User: The target is a carrier domain-containing protein from Rhodobacterales.

Target sequence: MTPDNRIAELKKQTAEMLEISESDLEKVNMSDITGYDSMGKINVSLIIEELFEYEIDFDTLDSAEKFSDICNIIVAKG

Starting nanobody binder, numbered sequentially along the chain: QVQLQESGGGLVQAGGSLRLSCAASGRTISRYALGWFRQAPGKEREFVATILRNDGNAYYTDSVKGRFTISRDNAKNTVYLQMNSLKPDDTAVYYCAAFRGLGPRSSDYDPEVYWGQGTQVTVSS

Here is the predicted structure of the unmutated complex.
Amino acid sequence: MTPDNRIAELKKQTAEMLEISESDLEKVNMSDITGYDSMGKINVSLIIEELFEYEIDFDTLDSAEKFSDICNIIVAKG
Amino acid sequence: QVQLQESGGGLVQAGGSLRLSCAASGRTISRYALGWFRQAPGKEREFVATILRNDGNAYYTDSVKGRFTISRDNAKNTVYLQMNSLKPDDTAVYYCAAFRGLGPRSSDYDPEVYWGQGTQVTVSS
Repeated sequence: MTPDNRIAELKKQTAEMLEISESDLEKVNMSDITGYDSMGKINVSLIIEELFEYEIDFDTLDSAEKFSDICNIIVAKG
Repeated sequence: QVQLQESGGGLVQAGGSLRLSCAASGRTISRYALGWFRQAPGKEREFVATILRNDGNAYYTDSVKGRFTISRDNAKNTVYLQMNSLKPDDTAVYYCAAFRGLGPRSSDYDPEVYWGQGTQVTVSS
């Protein structure tokens, strides 16, 4: 899977897990998403690890304000 | 399916220690993120600690940092919570959890999160 396809897949799976549209995931603050509690963050970290073979630091994930911030962290690693 | 069973709870005086264990059966837990949650009477269940799949990437809620240590033993299919310097505020039922989270979501027969039955920890002053 290409890097662009992996980012698209991350968005798709994250939106599904959080039970929101991909459009809303891109627009809202992560803290405003009901499902993005400690459990949601654990699940997002697992999606990231599966798609990118990258175990995101949980404190870093916890501090991200927007979904795009999470994507930027992953891209900066690569 | 994964079945989780906690043990090691009990009554302990403040300042004491307990080690909780959570034995998994049905599947190996090596591919799961693991966690401990707790629920005190009249309160919502709260996050305590998690450990991710491949290394010691562990995270703790602020109130337990430096006192609790989560660990995993994939060969024994078990996750642990070492609890030191216990305080009365740590009194709760402790639940272990296993998070599947990999790949496309399957049907209701393989849920995203598996929970144990819980073990009571009571810390007297």

Advisor: All structures and binding outcomes here are computed predictions rather than measurements.

User: Would Asn54His + Arg105Met + Val113Leu tighten or loosen the grip on the target?

Advisor: Loosen it greatly, the predictions say. In the starting binder, CDR2's Asn54 grazes target Glu55, while in CDR3 Val113 rests against target Met39 and Arg105 has no lasting partner. The mutant cannot be placed reliably, and these few contacts don't explain why.

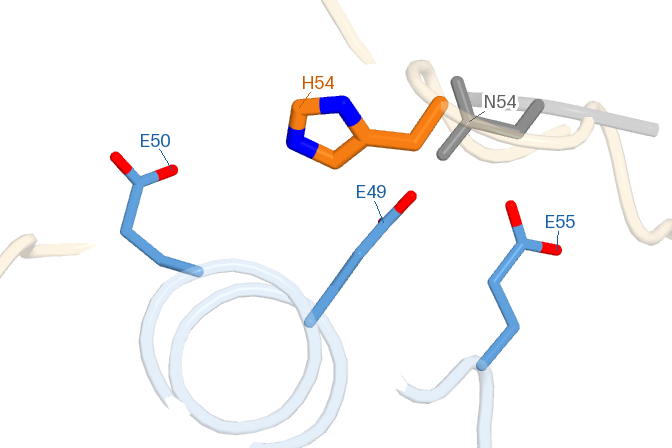
Asn54His near target Glu49, Glu50 and Glu55, with the old side chain gray, the new one orange and target residues blue. Here and below, any dashes link polar atoms that lie close in one sampled model; the discussion ignores those that don't recur across predictions.

User: Does Arg53Ile + Tyr59Asp + Gly103Glu improve or worsen binding?

Advisor: It worsens predicted binding sharply, leaving no dependable pose. Binder Arg53 normally forms a salt bridge with target Glu49, Tyr59 lies against target Phe58 and Asp59, and Gly103 brushes target Glu50. Removing a positive charge and adding two negative ones plausibly clashes with this acidic surface.

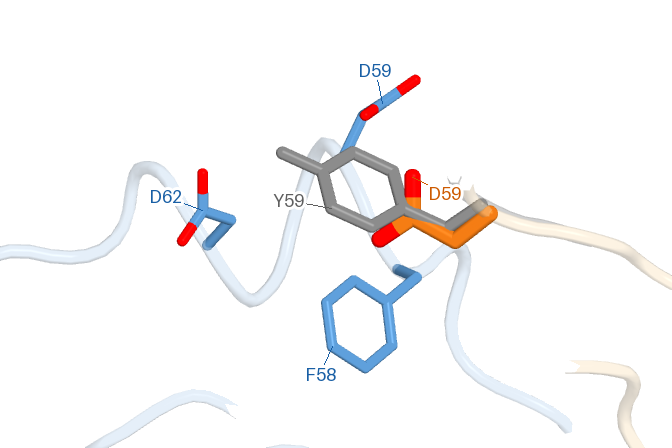
Tyr59Asp laid onto the earlier design's pose, with target Phe58, Asp59 and Asp62.

User: Leu52Phe + Asp55Gly + Gly101Phe: good idea or bad idea for binding?

Advisor: Bad idea; predicted binding plunges and the pose becomes uncertain. In the starting binder, Leu52 leans on target Glu55, Asp55 has no steady partner, and Gly101 skims target Leu46. Two new rings could crowd the interface, but neither can be singled out.

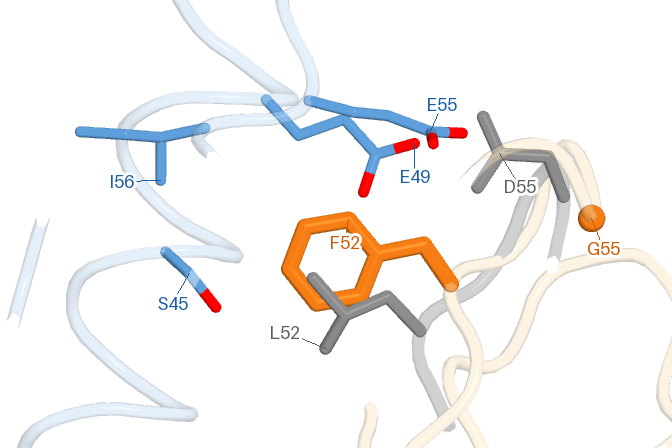
Leu52Phe + Asp55Gly near target Ser45, Glu49, Glu55 and Ile56.

User: Following Tyr59Met + Leu102Ile + Pro111Ile, how does the binder compare with the current lead?

Advisor: It is predicted to bind better, and becomes the current lead. Binder Met59 gives up tyrosine's hydrogen bond to target Asp62, keeps touching target Phe58 and reaches target Ser38 and Lys41. In CDR3, position 102 loses its contact with target Glu50, while Ile111 meets target Leu46, which proline did not. Binder Asn54 also gains a hydrogen bond to target Glu55. The new nonpolar packing may help, though the substitutions share the credit.

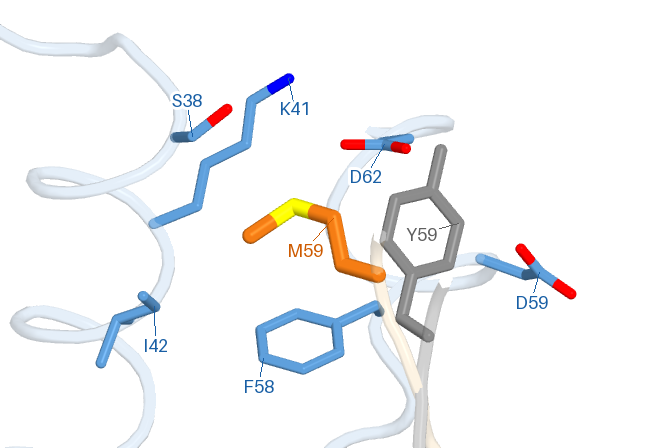
Tyr59Met with target Ser38, Lys41, Phe58 and Asp62.

User: Does Leu52Tyr + Asn54Asp + Ser106Val damage the interface?

Advisor: Yes, predicted binding suffers badly, with no trustworthy pose. The lead's Leu52 fits against target Glu55 and Phe58, Asn54 hydrogen-bonds to that glutamate, and Ser106 makes a backbone hydrogen bond with target Lys12. Aspartate could repel the glutamate, and tyrosine may be too bulky.

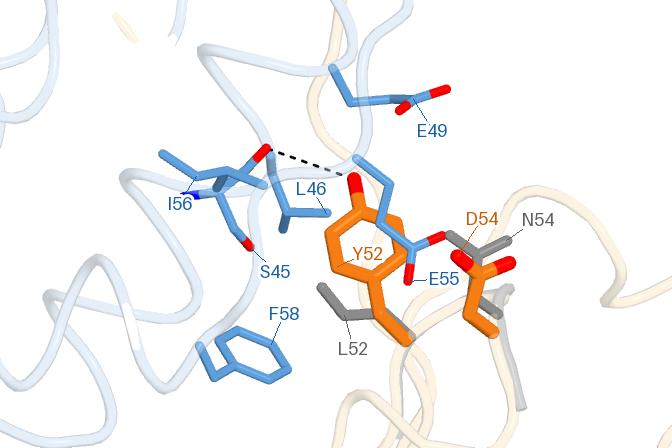
Leu52Tyr + Asn54Asp near target Glu49, Glu55 and Phe58.

User: Is my colleague right that Arg53Val + Asn54Arg + Asn57Met binds more poorly than the current lead?

Advisor: Yes, far more poorly by prediction, and its placement is unresolved. Valine cannot keep binder Arg53's salt bridge to target Glu49. Methionine cannot reproduce binder Asn57's hydrogen bonds to target Glu55 and the backbone of Ile56 and Phe58. Those losses could mask whatever arginine does at binder position 54.

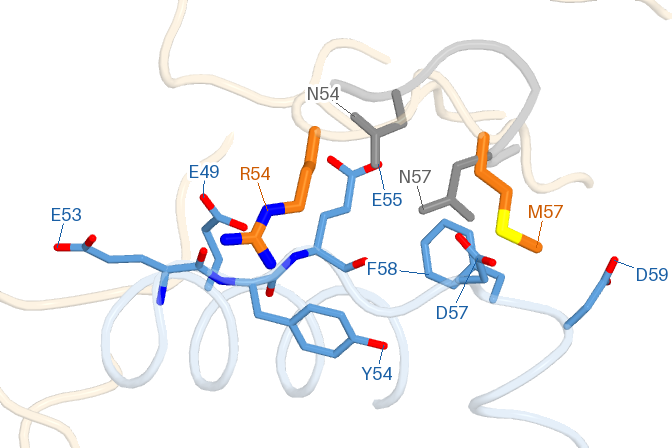
Asn57Met + Asn54Arg laid onto the earlier design's pose, with target Glu53, Glu55, Asp57 and Phe58.

User: Would Asn54Arg + Asn57Lys + Met59Glu strengthen or weaken the hold?

Advisor: Weaken it greatly in the prediction, which finds no convincing pose. Positive charges might seem suited to target Glu55, but lysine is probably too long to mimic binder Asn57's backbone bonding. Glutamate also puts a charge where binder Met59 covers target Phe58.

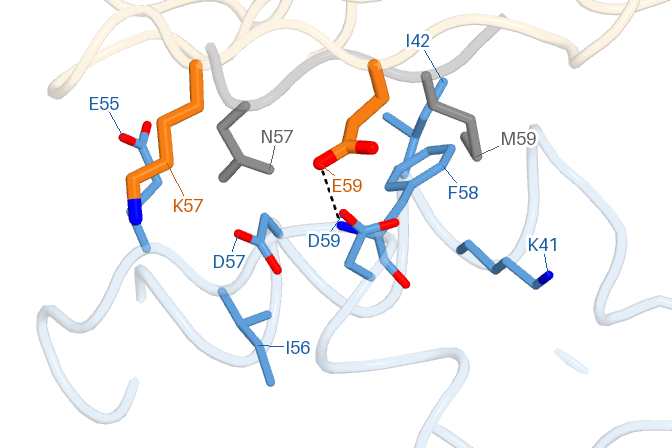
Met59Glu + Asn57Lys near target Lys41, Glu55, Asp57 and Phe58.

User: Can you tell me whether Asn57Tyr + Ser106Asn + Ser107Lys improves or worsens binding?

Advisor: It worsens predicted binding severely, and no clear arrangement emerges. The lead's two CDR3 serines sit near target Lys12, with Ser107 only brushing it and target Glu16. Swapping binder Asn57's compact hydrogen-bonding group for a ring seems the likelier problem.

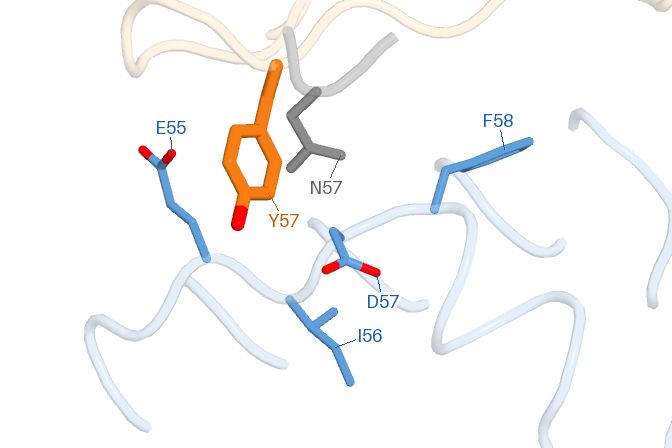
Asn57Tyr near target Glu55, Ile56, Asp57 and Phe58.

User: Is Asn54Tyr + Gly101Phe + Gly103Pro a good or bad idea?

Advisor: Bad idea; predicted binding drops. Binder Phe101 reaches target Gln13, Leu46, Ile47 and Glu50, far more surface than glycine grazed. However, binder Tyr54 and Pro103 merely rest on target Glu55 and Glu50 respectively, where their predecessors made hydrogen bonds. The lost bonds may outweigh the added packing.

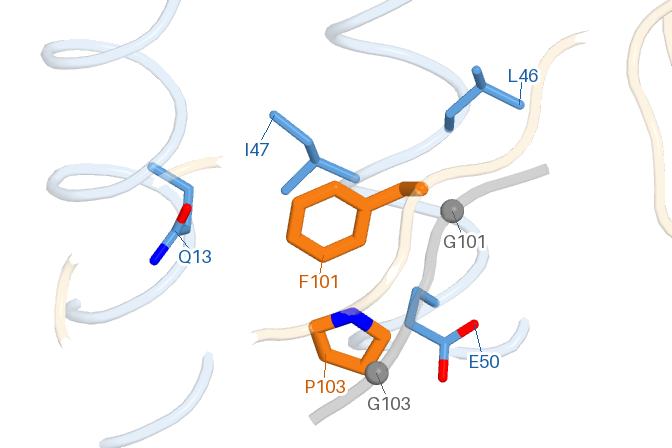
Gly101Phe + Gly103Pro with target Gln13, Leu46, Ile47 and Glu50.

User: How does Asn54Pro + Phe99Met + Ser107Pro compare with the current lead?

Advisor: It is predicted to bind far worse, without a settled pose. The lead's Asn54 hydrogen-bonds to target Glu55, and its Phe99, in CDR3, touches target Met39. Proline cannot donate hydrogen bonds, and two new prolines could distort the loops, so the methionine's effect stays unknown.

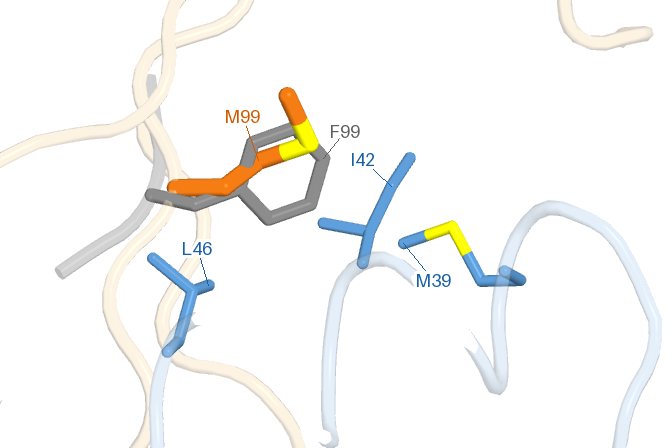
Phe99Met near target Met39, Ile42 and Leu46.

User: Would Arg53Tyr + Asn57His harm the interface?

Advisor: Yes, heavily in the prediction, which cannot position the binder with confidence. Tyrosine lacks the charge binder Arg53 offers target Glu49. Histidine can hydrogen-bond, but its ring may not fit where binder Asn57 meets the target backbone.

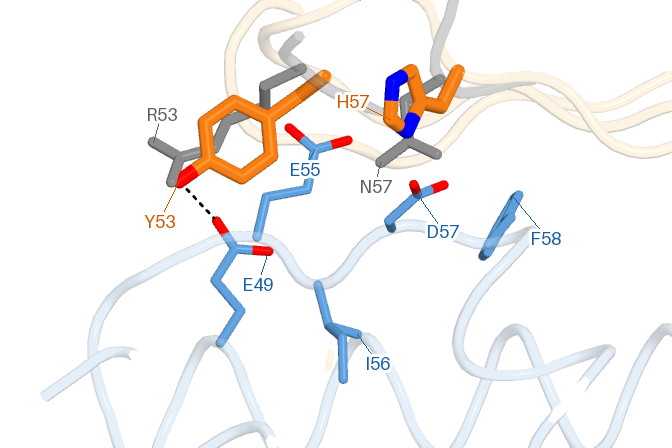
Asn57His + Arg53Tyr near target Glu49, Glu55, Ile56 and Phe58.

User: My colleague thinks Thr50Trp + Arg100Glu binds more poorly than the current lead. Is that true?

Advisor: Yes, the predictions agree. Binder Thr50, in CDR2, touches target Ile42 and Phe58. Tryptophan keeps the first, loses the second, reaches target Met39 and hydrogen-bonds to target Ser38. Binder Phe99 gains contacts, but framework Phe37 leaves target Met39. Position 100 only grazes target Leu46 either way. Shifted packing or added negative charge could be responsible.

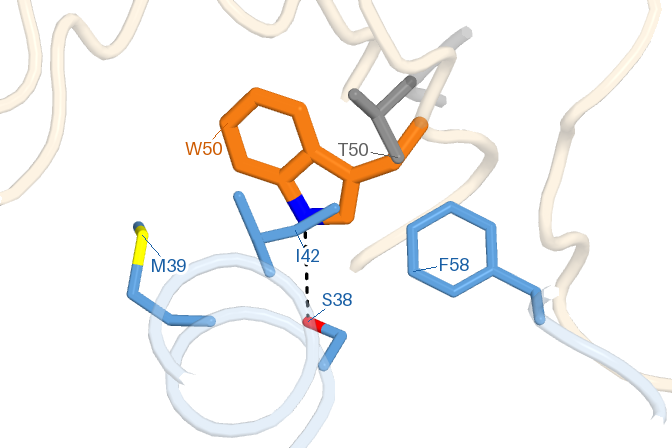
Thr50Trp with target Ser38, Met39, Ile42 and Phe58.

User: Would Asn54Arg + Arg105Pro + Ser106Asp tighten or loosen the grip?

Advisor: Neither, likely; predicted binding is about the same, so the lead stays. Binder Arg54 adds salt bridges to target Glu55 and Asp57. In CDR3, Pro105 and Asp106 only skim target Glu9, and Ser106's backbone bond with target Lys12 disappears. A gain in one loop may offset a loss in the other.

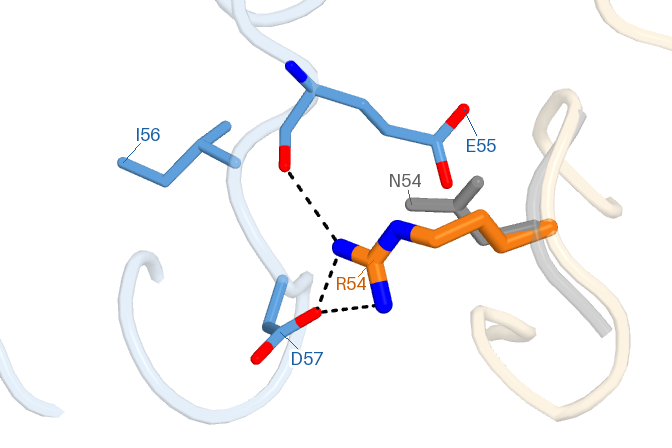
Asn54Arg with target Glu55, Ile56 and Asp57.

User: Can you tell me whether Asn57Arg + Phe99Ile + Ile111Val improves or worsens binding to the target?

Advisor: It worsens predicted binding drastically, with no reliable pose. Another long side chain replaces binder Asn57, suggesting that fit matters more than charge there. Binder positions 99 and 111 also shrink, potentially weakening their packing on target Met39 and Leu46.

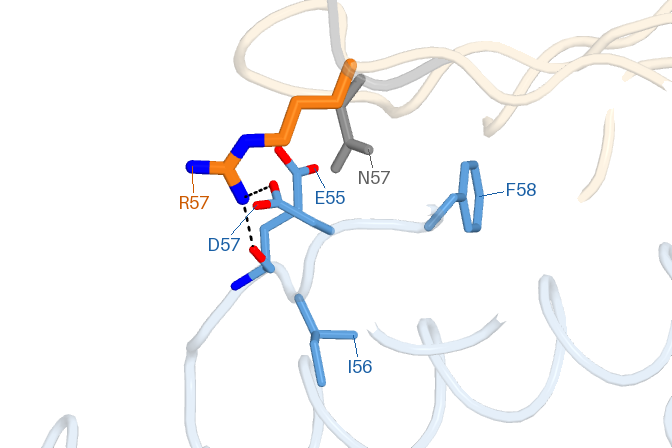
Asn57Arg near target Glu55, Ile56, Asp57 and Phe58.

User: Arg53Tyr + Asn57Tyr: good or bad for binding?

Advisor: Bad; predicted binding falls steeply and the docking is uncertain. The binder again gives up both Arg53's salt bridge to target Glu49 and Asn57's amide beside the target backbone. Aromatic rings seem poor replacements for this pair.

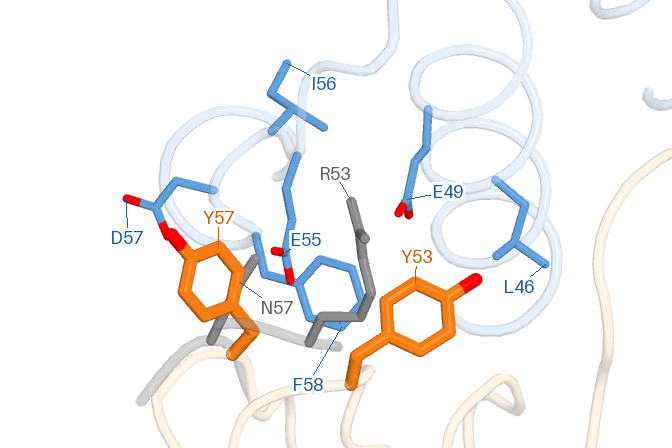
Asn57Tyr + Arg53Tyr near target Glu49, Glu55, Asp57 and Phe58.

User: After Leu52Met + Asn57Thr + Tyr109Gly, how does binding compare with the current lead's?

Advisor: It is predicted to be far worse, with no credible pose. Tyr109, in the lead's CDR3, covers target Met17, Asn43 and Ile47, and glycine removes that whole side chain. This is a plausible cause, though binder positions 52 and 57 also change beside target Glu55.

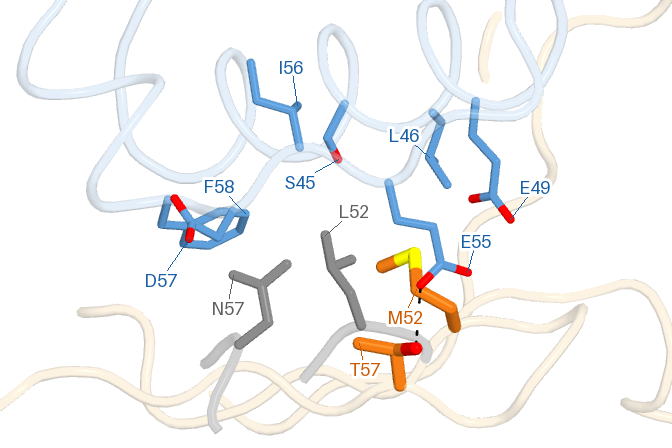
Leu52Met + Asn57Thr near target Glu55, Ile56, Asp57 and Phe58.

User: Does Asn54Arg + Asp55Ala + Phe99Met damage the interface?

Advisor: No, it is predicted to benefit binding, and this mutant becomes the current lead. Binder Arg54 keeps hydrogen bonding to target Glu55 and adds salt bridges to it and target Asp57. Binder Ala55, like the aspartate, has no steady contact, but removes a negative charge near an acidic loop. Binder Met99 leaves target Met39 and just brushes Ile42 and Leu46. Better charge matching is a reasonable explanation, though no substitution is isolated.

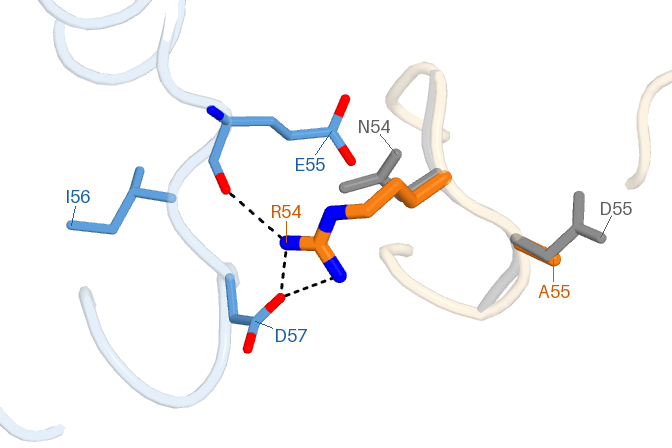
Asn54Arg + Asp55Ala with target Glu55, Ile56 and Asp57.

User: Is it true, as my colleague thinks, that Leu52Met + Asp108Pro binds more poorly than the current lead?

Advisor: Yes, that is the prediction. Binder Met52 adds target Ser45 and Leu46 to leucine's contacts, and Pro108 removes a negative charge close to target Glu16. Yet binder Arg53 loses a salt bridge to target Glu55, and Arg54 loses one to target Asp57. Disturbing that network may cost more than the substitutions gain.

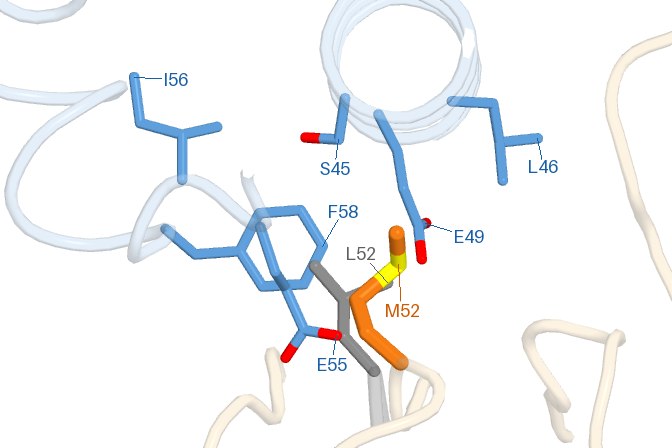
Leu52Met with target Ser45, Leu46, Glu55 and Phe58.

User: Would Asn57Thr + Gly101Phe tighten or loosen the grip?

Advisor: Tighten it, the predictions say, making this the current lead. Binder Thr57 gives up asparagine's bonds to the backbone of target Ile56 and Phe58, but hydrogen-bonds to target Glu55 and stays against Asp57. Binder Phe101 spreads over target Gln13, Leu46, Ile47 and Glu50, where glycine offered almost nothing. Binder Arg54 gains a salt bridge to target Glu49, while Arg53 loses its bridge to Glu55. Both substitutions appeared in poorer mutants, so their companions evidently matter.

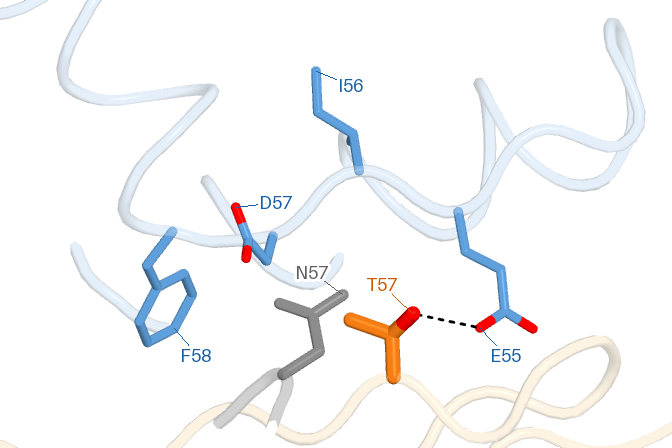
Asn57Thr with target Glu55, Ile56, Asp57 and Phe58.

User: Which design is best overall?

Advisor: The current lead, which has a confidently modelled interface and is predicted to bind far better than the start. It carries Asn54Arg + Asp55Ala + Asn57Thr + Tyr59Met + Phe99Met + Gly101Phe + Leu102Ile + Pro111Ile.

Its sequence is: QVQLQESGGGLVQAGGSLRLSCAASGRTISRYALGWFRQAPGKEREFVATILRRAGTAMYTDSVKGRFTISRDNAKNTVYLQMNSLKPDDTAVYYCAAMRFIGPRSSDYDIEVYWGQGTQVTVSS

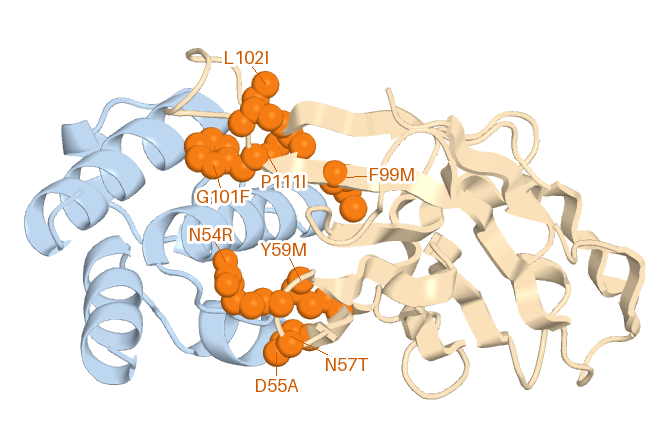
The whole final complex, with the target pale blue, the binder pale orange and side chains that differ from the start as orange spheres.

User: What does this target want from a binder?

Advisor: The predictions favor a positively charged, hydrogen-bonding CDR2 against target Glu49, Glu53 and Glu55. Arginines at binder positions 53 and 54 supply the salt bridges, and the loop's backbone bonds repeatedly to target Glu55. Binder position 57 suits a small polar side chain, threonine or asparagine.

They also favor nonpolar cover alongside. Binder Phe101 and Ile111 meet the helical surface around target Leu46, Met59 and framework Phe47 meet target Phe58, and framework Phe37 meets target Met39. Leucine at binder position 52 and threonine at 50 are best left alone.

The predictions argue against replacing binder Arg53, putting long or aromatic residues at 57, adding acidic residues to CDR2, or stripping away Tyr109. Extra contacts are no guarantee of better predicted binding when salt bridges or hydrogen bonds are lost in exchange. Because every mutant combines substitutions, these preferences for individual positions remain inferences.